Designing a nanobody against a DUF6894 family protein

The surface this nanobody covers takes in one face of a helix, the strands beside it and nearby loops. It belongs to a DUF6894 family protein from Methylobacterium sp. NEAU 140, and the sequence used may be a single domain of it.

Target sequence: MPRYLVTTYDGITVSDPGGIELPDLDALAIVLRQTLSAIMHDEGGRPGRNEFWADAHNECGERVMTARVSLSVAVP

Starting nanobody: QVQLQESGGGTVQPGGSLKLSCSAAPENGLNPLYMGWFRQAPGQEREFVAGIILGVGVTYYADSVKGRFTISRDNAMNAVYLQMNSVKAEDTAVYYCAAYYYFTSGFFSGYRAYWGQGTQVTVSS

This is the structural model for those sequences.
Amino acid sequence: MPRYLVTTYDGITVSDPGGIELPDLDALAIVLRQTLSAIMHDEGGRPGRNEFWADAHNECGERVMTARVSLSVAVP
Amino acid sequence: QVQLQESGGGTVQPGGSLKLSCSAAPENGLNPLYMGWFRQAPGQEREFVAGIILGVGVTYYADSVKGRFTISRDNAMNAVYLQMNSVKAEDTAVYYCAAYYYFTSGFFSGYRAYWGQGTQVTVSS
């Protein structure tokens, strides 16, 4: 299976030097989307703008996927 | 907090079979992304055994258990099962269920996993 190296931002930037083997980009998209949804659930309740992201690169160093979520909460 | 409930440990003869179970209670409506099993023998580091990405069904195995152990899932129950076949003395360990709700540091190191309390598996003649 292809290997992907993933970097996430959940308030701090974390890179995974080991990466993850997944069968295709569809599986990668599911993993990144569920990851960002969970991060937003856990971290996104703070006032102001909350922005979280994930980048995935293949073993050749090419960026193959970027996912981003943001939420702004304002009290009038 | 995440609550993991493990069961199925016990004593088994070499060459025998045993099935471990683990369930994760939903936390604030969230389901785990990845669940798996680690084990720790006395005097050894906790090591990865098997894992599964629940949403896609992709499985991973340590080389030492490939062909003997099978991980499976029940997504409705947020549960995973480890079928241990052809067990060996070296499989004796405390087996820990692990869950991750998102990807941050890799699923195979155990870093930042939520952990069960462990279940003892003993392989003896």

All structures and binding outcomes here are computational predictions, and none has been measured. Residues are numbered sequentially along each chain, not by an antibody scheme. Every swap is in the nanobody, whose binding loops are CDR1, CDR2 and CDR3. Each mutant is made from, and compared with, the best design so far, called the parent sequence.

1. Problem: Ile53 in CDR2 rests against Val31 of the target helix. What does Ile53→Gly do? Solution: The mutant is predicted to bind much worse, and the parent sequence stays. No reliable model of the complex emerges, but removing the side chain probably leaves a gap in the hydrophobic packing.

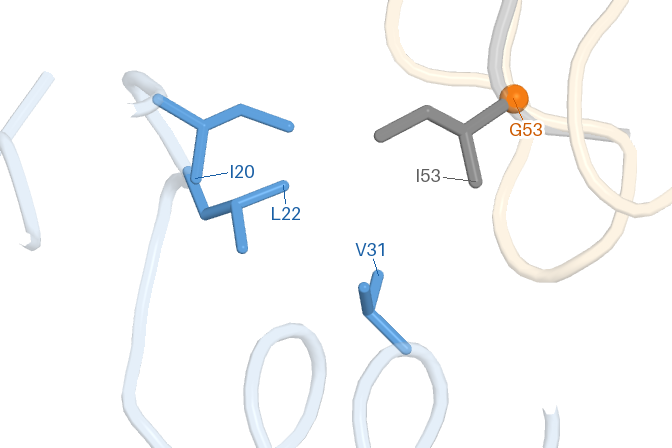
Ile53→Gly is overlaid on the parent's pose, with the old side chain in gray, the new residue in orange and target Ile20, Leu22 and Val31 in blue. Dashes in these pictures mark polar contacts in a single prediction; only those that persist from model to model count as bonds in the text.

2. Problem: In CDR3, Phe103 touches target Val6, Asp16, Ile20 and Thr35, with a backbone hydrogen bond to the last, while Gly106 has no steady partner. What follows from Phe103→Tyr with Gly106→Tyr? Solution: This is expected to be a much stronger binder, and it becomes the parent sequence. Tyr103 keeps those contacts, reaches target Val31 and hydrogen-bonds to target Asp16, whereas Tyr106 finds no lasting contact. A hydroxyl meeting the aspartate is a plausible reason, though this mutant cannot separate the swaps.

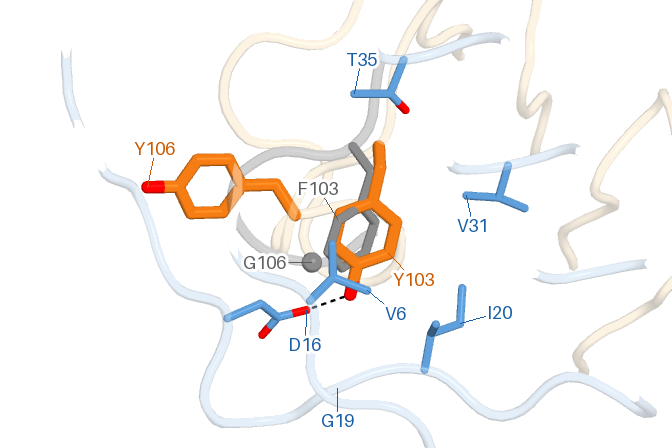
Phe103→Tyr and Gly106→Tyr are shown with target Val6, Asp16, Ile20, Val31 and Thr35.

3. Problem: Tyr101 in CDR3 makes a backbone hydrogen bond to target Gln34. How does Tyr101→Leu fare? Solution: It is predicted to bind better and is carried forward. Leu101 only grazes target Gln34 and Ala38, so the contacts do not explain the gain.

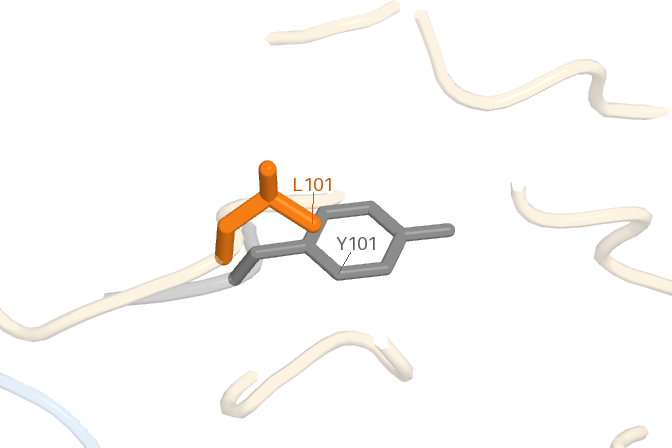
Tyr101→Leu is shown with no target residue near enough to draw.

4. Problem: Ser105 in CDR3 lies against target Asp16, and Tyr106 has no regular contact. What comes of Ser105→Tyr with Tyr106→Ser? Solution: A stronger binder is expected, and both swaps enter the parent sequence. Tyr105 covers target Val14, Asp16 and Pro17, and Ser106 makes a backbone hydrogen bond to that aspartate. Binder Arg112 gains a salt bridge with target Asp10, and binder Asn28 a backbone hydrogen bond to target His41, although some packing on target Ile20 and Thr35 is lost. The broad ring may suit the strand's surface, but either swap could contribute.

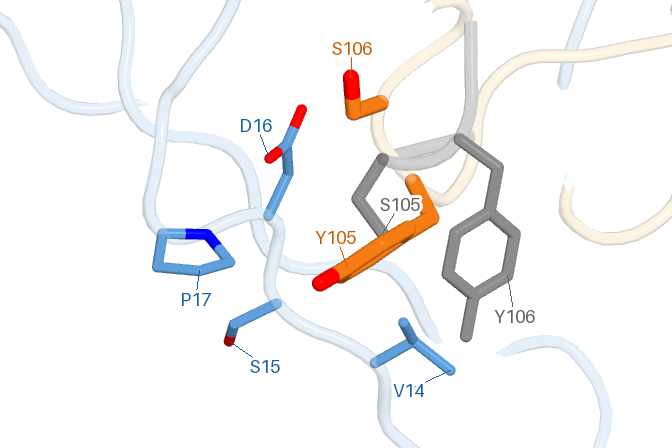
Ser105→Tyr and Tyr106→Ser appear beside target Val14, Ser15, Asp16 and Pro17.

5. Problem: In CDR1, Asn28 touches target His41 and makes a backbone hydrogen bond to it, while Pro32 makes one to target Gln34. What happens with Asn28→Arg and Pro32→Asp? Solution: The pair is predicted to bind much worse and is dropped. The nanobody cannot be placed with confidence. The new charges, or the loss of proline's rigidity, might disturb the loop's fit along the helix.

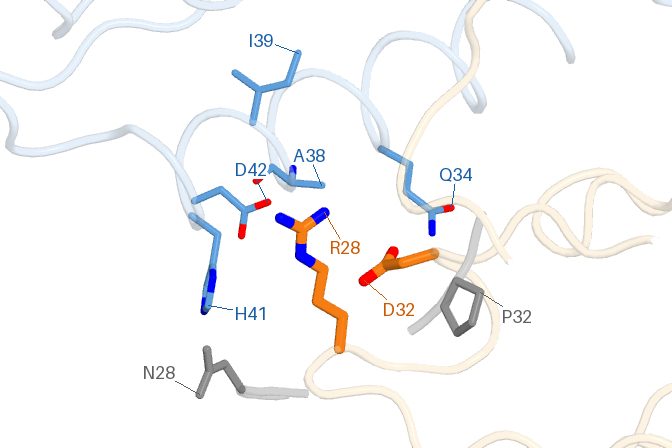
Asn28→Arg and Pro32→Asp are overlaid on the parent's pose near target Gln34, Ala38, His41 and Asp42.

6. Problem: Ile53 meets target Val31 with a branched hydrocarbon side chain. What is the effect of Ile53→Thr? Solution: A much weaker binder is expected, so isoleucine stays. The bound arrangement is uncertain. Threonine is also branched but is smaller and polar, and together with the glycine result this suggests a need for nonpolar bulk.

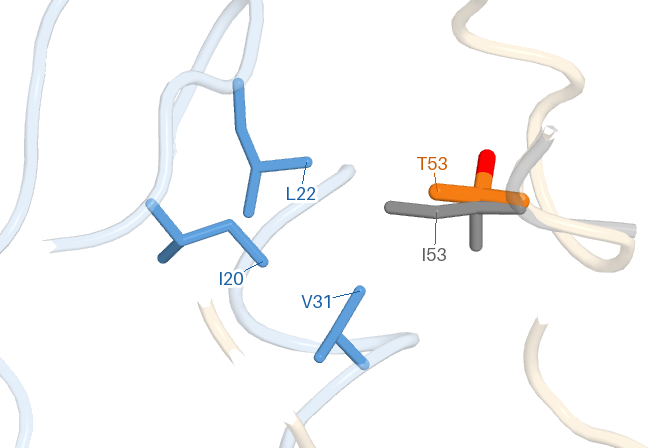
Ile53→Thr is overlaid on the parent's pose near target Ile20, Leu22 and Val31.

7. Problem: Tyr103 sits among target Val6, Asp16, Ile20 and Val31 and hydrogen-bonds to the aspartate. What does Tyr103→Phe do alone? Solution: The mutant is predicted to bind much worse and is set aside. Phe103 keeps most of the packing and the backbone bond to target Thr35, but loses the Asp16 hydrogen bond and the Val31 contact. Since only the hydroxyl differs, that group probably accounts for much of the gain in mutant 2.

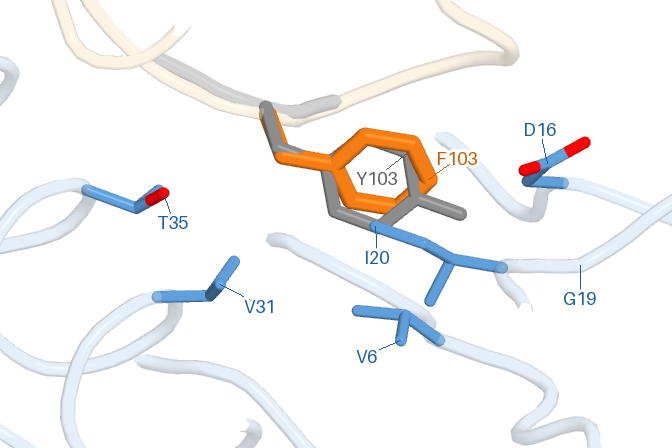
Tyr103→Phe is shown among target Val6, Asp16, Ile20, Val31 and Thr35.

8. Problem: Tyr60 in CDR2 leans on target Glu21 and hydrogen-bonds to its backbone, while Ser106 has its backbone bond to target Asp16. How does Tyr60→Phe with Ser106→Val fare? Solution: It is expected to be a much weaker binder, and neither swap is kept. Phe60 lies against target Ile20 instead, and Val106 has no steady partner. Either lost hydrogen bond could be responsible, as could the loosened contacts with target Met1, Pro17 and His41.

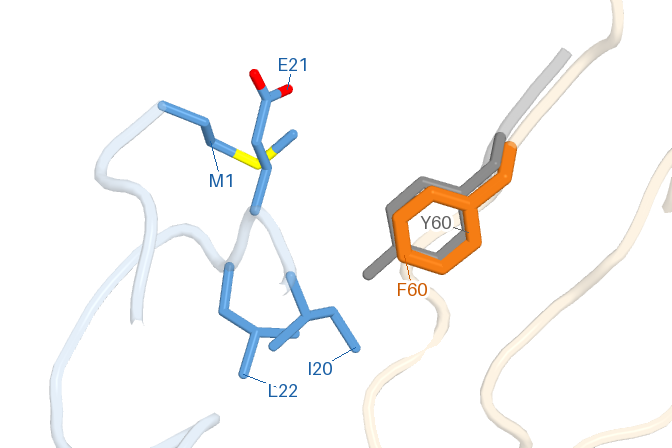
Tyr60→Phe appears with target Met1, Ile20, Glu21 and Leu22.

9. Problem: With Tyr60 reaching target Glu21, what follows from Tyr60→Val alone? Solution: This mutant is predicted to bind much worse, so tyrosine remains. Val60 makes no lasting contact, binder Ile53 leaves target Val31, and binder Asn28 loses its bond to target His41. Valine is probably too short to reach the target loop, and it has no hydroxyl to offer.

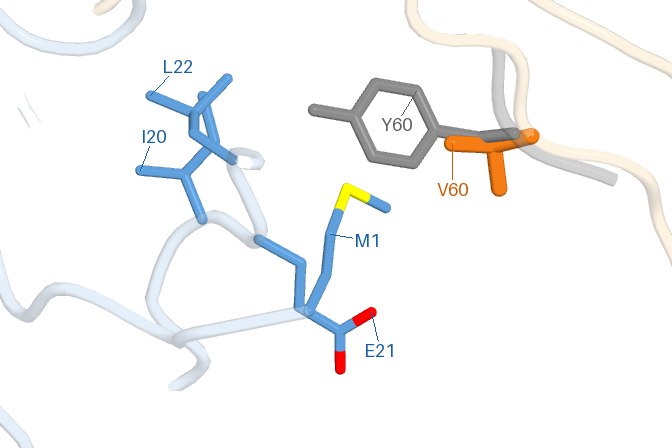
Tyr60→Val is drawn with target Met1, Ile20, Glu21 and Leu22.

10. Problem: Tyr103 and Ser106 both hydrogen-bond to target Asp16. What comes of Tyr103→Phe with Ser106→Arg? Solution: The expectation is a much weaker binder, and the parent sequence stands. Arg106 keeps the backbone bond but forms no salt bridge, Phe103 loses touch with target Asp16, and binder Arg112 parts from target Asp10. Given mutant 7, the missing hydroxyl may be reason enough, and arginine does not make up for it.

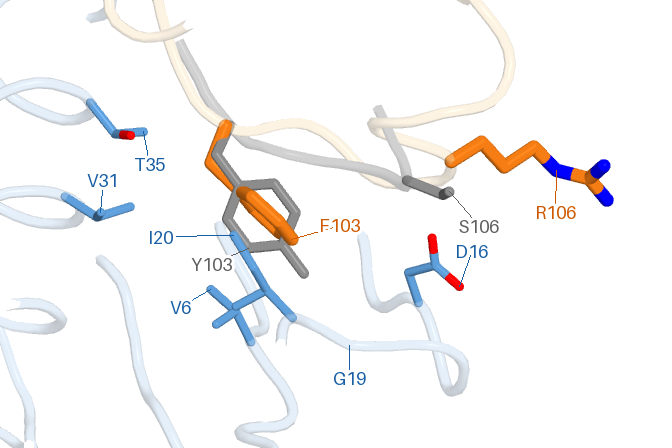
Tyr103→Phe and Ser106→Arg are shown with target Val6, Asp16, Ile20 and Thr35.

11. Problem: Arg112 in CDR3 forms a salt bridge with target Asp10. What does Arg112→Val do? Solution: It is predicted to bind much worse and is not kept. Val112 has no steady contact, although binder Phe107 now touches target Ile20. A short, neutral side chain cannot pair with the aspartate, which likely explains the loss.

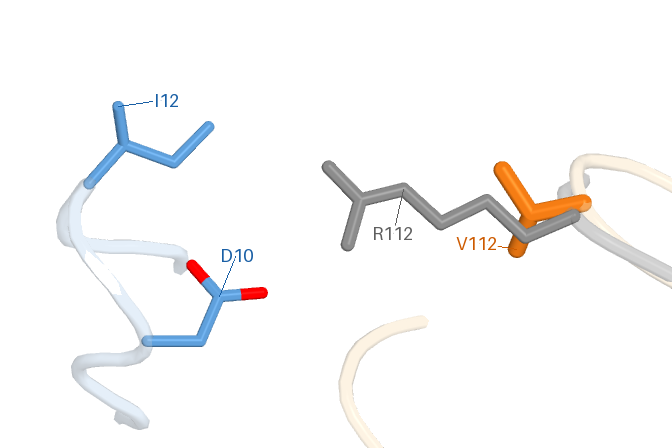
Arg112→Val appears beside target Asp10 and Ile12.

12. Problem: Thr104 in CDR3 only brushes target Thr8, Asp10, Val14, Ser15 and Asp16. What happens with Thr104→Lys? Solution: A much weaker binder is expected, and threonine is retained. No dependable pose is found. Lysine may be too long for a spot between binder Tyr103 and Tyr105, even with acidic target residues nearby.

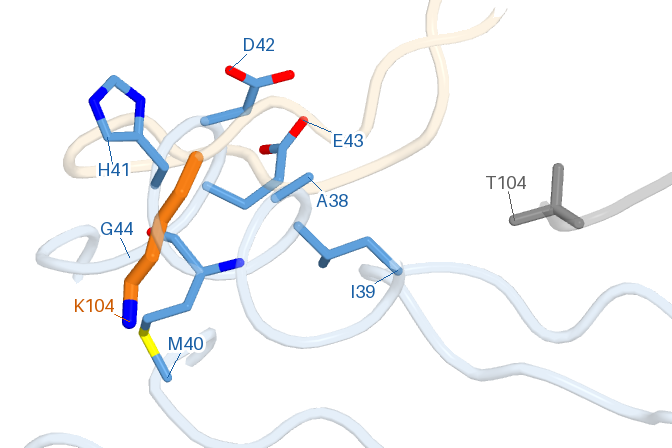
Thr104→Lys is overlaid on the parent's pose, with target Ala38 through Gly44 drawn.

13. Problem: Ser106 bonds to target Asp16 through its backbone. What is the effect of Ser106→Gly? Solution: The mutant is predicted to bind worse, so serine stays. Gly106 preserves that bond, but binder Tyr103 loses target Val31 and binder Asn28 loses its bond to target His41. Glycine's flexibility may leave CDR3 less well ordered.

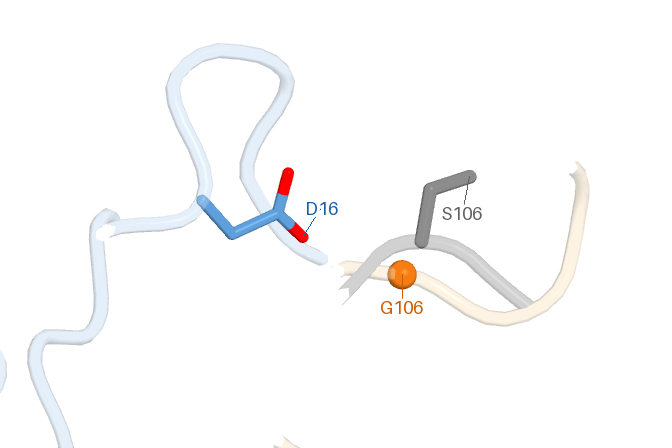
Ser106→Gly is shown next to target Asp16.

14. Problem: Tyr60 hydrogen-bonds to the backbone of target Glu21, and Thr104 skims the strand around target Val14. How does Tyr60→Phe with Thr104→Ser fare? Solution: This is expected to be a weaker binder, and both swaps are left behind. Phe60 hardly reaches target Glu21, while Ser104 settles against target Val14 and binder Tyr102 gains a hydrogen bond to target Asp10. The bond lost at position 60 may outweigh these gains, though neither swap is tested alone.

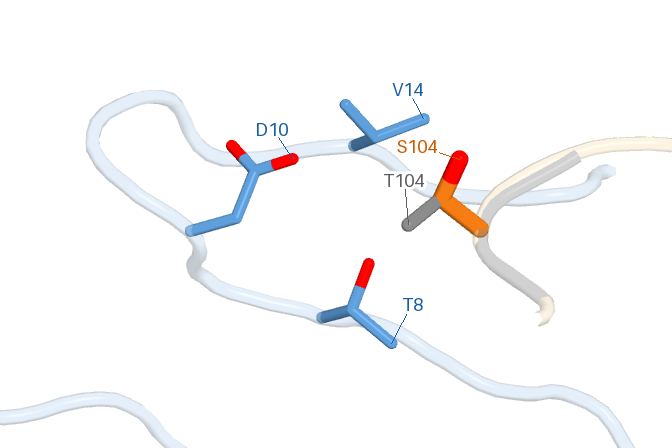
Thr104→Ser is drawn with target Thr8, Asp10 and Val14.

15. Problem: Leu33 in CDR1 rests on target Val31 and Gln34, and Tyr103 spans from target Asp16 to the helix. What follows from Leu33→Val with Tyr103→Ile? Solution: The combination is predicted to bind much worse and is discarded. With no trustworthy pose, the cause is uncertain. Both side chains shrink, which could leave gaps, and isoleucine cannot supply tyrosine's hydrogen bond.

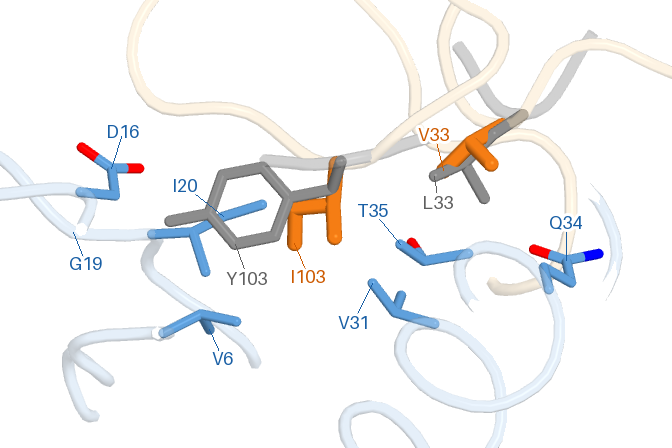
Tyr103→Ile and Leu33→Val appear with target Val6, Asp16, Ile20, Val31 and Gln34.

16. Problem: Leu33 meets target Val31 and Gln34, and Tyr60 meets target Glu21. What comes of Leu33→Tyr with Tyr60→Trp? Solution: A much weaker binder is expected, leaving the parent sequence unchanged. The complex cannot be modelled reliably. Larger rings may crowd either site, and tryptophan lacks the hydroxyl that bonds to the target backbone.

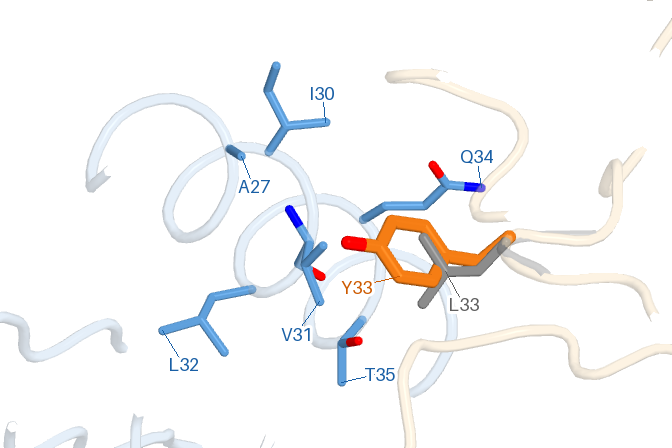
Leu33→Tyr is overlaid on the parent's pose near target Ile30, Val31, Gln34 and Thr35.

17. Problem: Tyr103 contacts target Val6, Asp16, Ile20 and Val31. What does Tyr103→Leu do? Solution: This mutant is predicted to bind much worse, and tyrosine stays. Leu103 touches target Val6 and Thr35 and keeps the backbone bond to the latter, but no longer reaches Asp16, Ile20 or Val31. Hydrophobicity alone seems insufficient where tyrosine offers both reach and a polar tip.

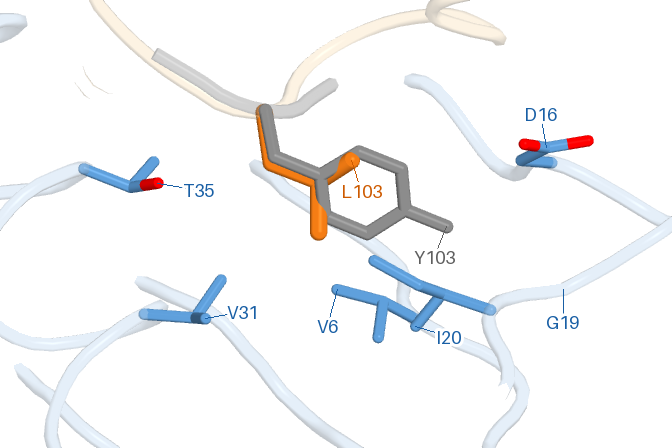
Tyr103→Leu is shown among target Val6, Asp16, Ile20, Val31 and Thr35.

18. Problem: Tyr105 lies across target Val14, Asp16 and Pro17. What happens with Tyr105→Met? Solution: It is expected to be a weaker binder and is not carried forward. Met105 makes only glancing contact with target Val14, Ser15 and Asp16. A flat ring probably covers this patch better than a flexible chain does.

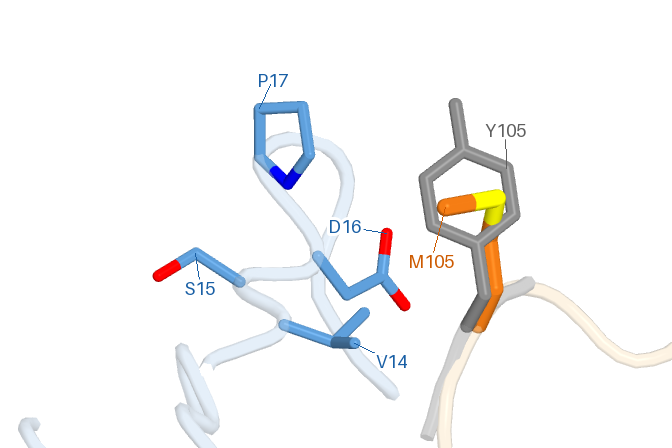
Tyr105→Met appears beside target Val14, Ser15, Asp16 and Pro17.

19. Problem: Leu33 sits against target Val31 and Gln34. How does Leu33→Phe fare? Solution: The mutant is predicted to bind much worse, so leucine is kept. Phe33 touches the same residues, but binder Asn31 loses its backbone bond to target Gln34, and binder Ile53 loses target Val31. The bulkier ring appears to hold its neighbours away from the helix.

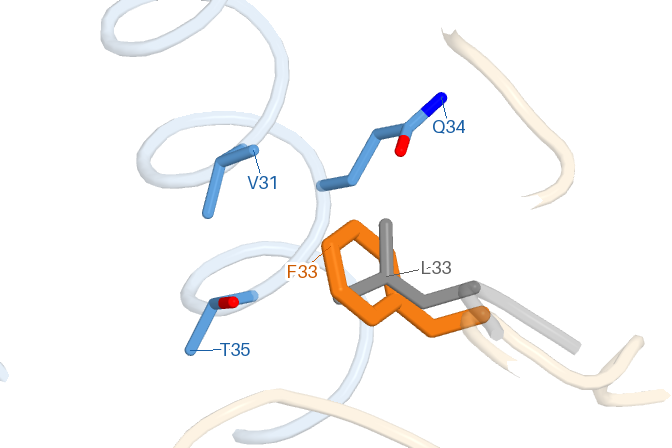
Leu33→Phe is drawn with target Val31, Gln34 and Thr35.

The best design overall is mutant 4, which is predicted to bind much better than the starting nanobody and has a confidently modelled interface. It differs from the start by Tyr101→Leu, Phe103→Tyr, Ser105→Tyr and Gly106→Ser, all in CDR3.

Final sequence: QVQLQESGGGTVQPGGSLKLSCSAAPENGLNPLYMGWFRQAPGQEREFVAGIILGVGVTYYADSVKGRFTISRDNAMNAVYLQMNSVKAEDTAVYYCAAYLYYTYSFFSGYRAYWGQGTQVTVSS

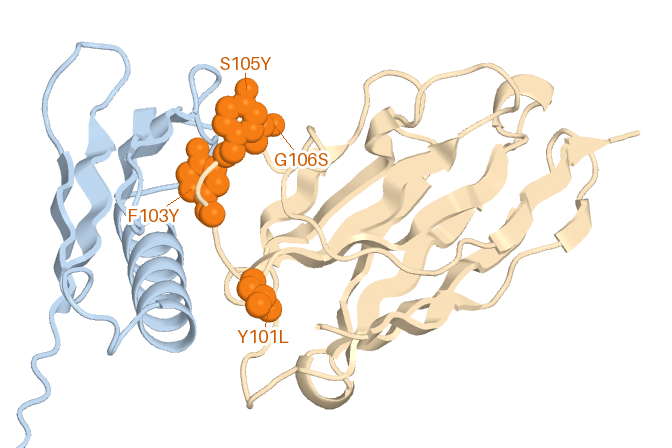
The whole final complex is shown with the target in pale blue, the binder in pale orange and the side chains that differ from the start as orange spheres.

The predictions favor a binder that combines snug nonpolar packing with well-placed polar groups. In CDR3 they favor tyrosine at 103, its ring among target Val6, Ile20 and Val31 and its hydroxyl on target Asp16. They also favor tyrosine at 105 over target Val14 and Pro17, serine at 106, and arginine at 112 opposite target Asp10. Leucine is preferred to tyrosine at 101, for reasons the contacts do not reveal.

In the other loops, the models favor medium-sized aliphatic side chains, Leu33 and Ile53, against target Val31, and Tyr60 bonded to the backbone of target Glu21. The backbone of CDR1 adds hydrogen bonds to target Gln34 and His41 along the helix.

The predictions argue against removing the hydroxyl at binder position 103, shrinking 53 or 60, placing a ring at 33, putting lysine at 104 or giving up the salt bridge at 112. Adding charges at 28 and 32 and removing just the hydroxyl at 60 also look unfavorable, though that evidence comes only from paired swaps.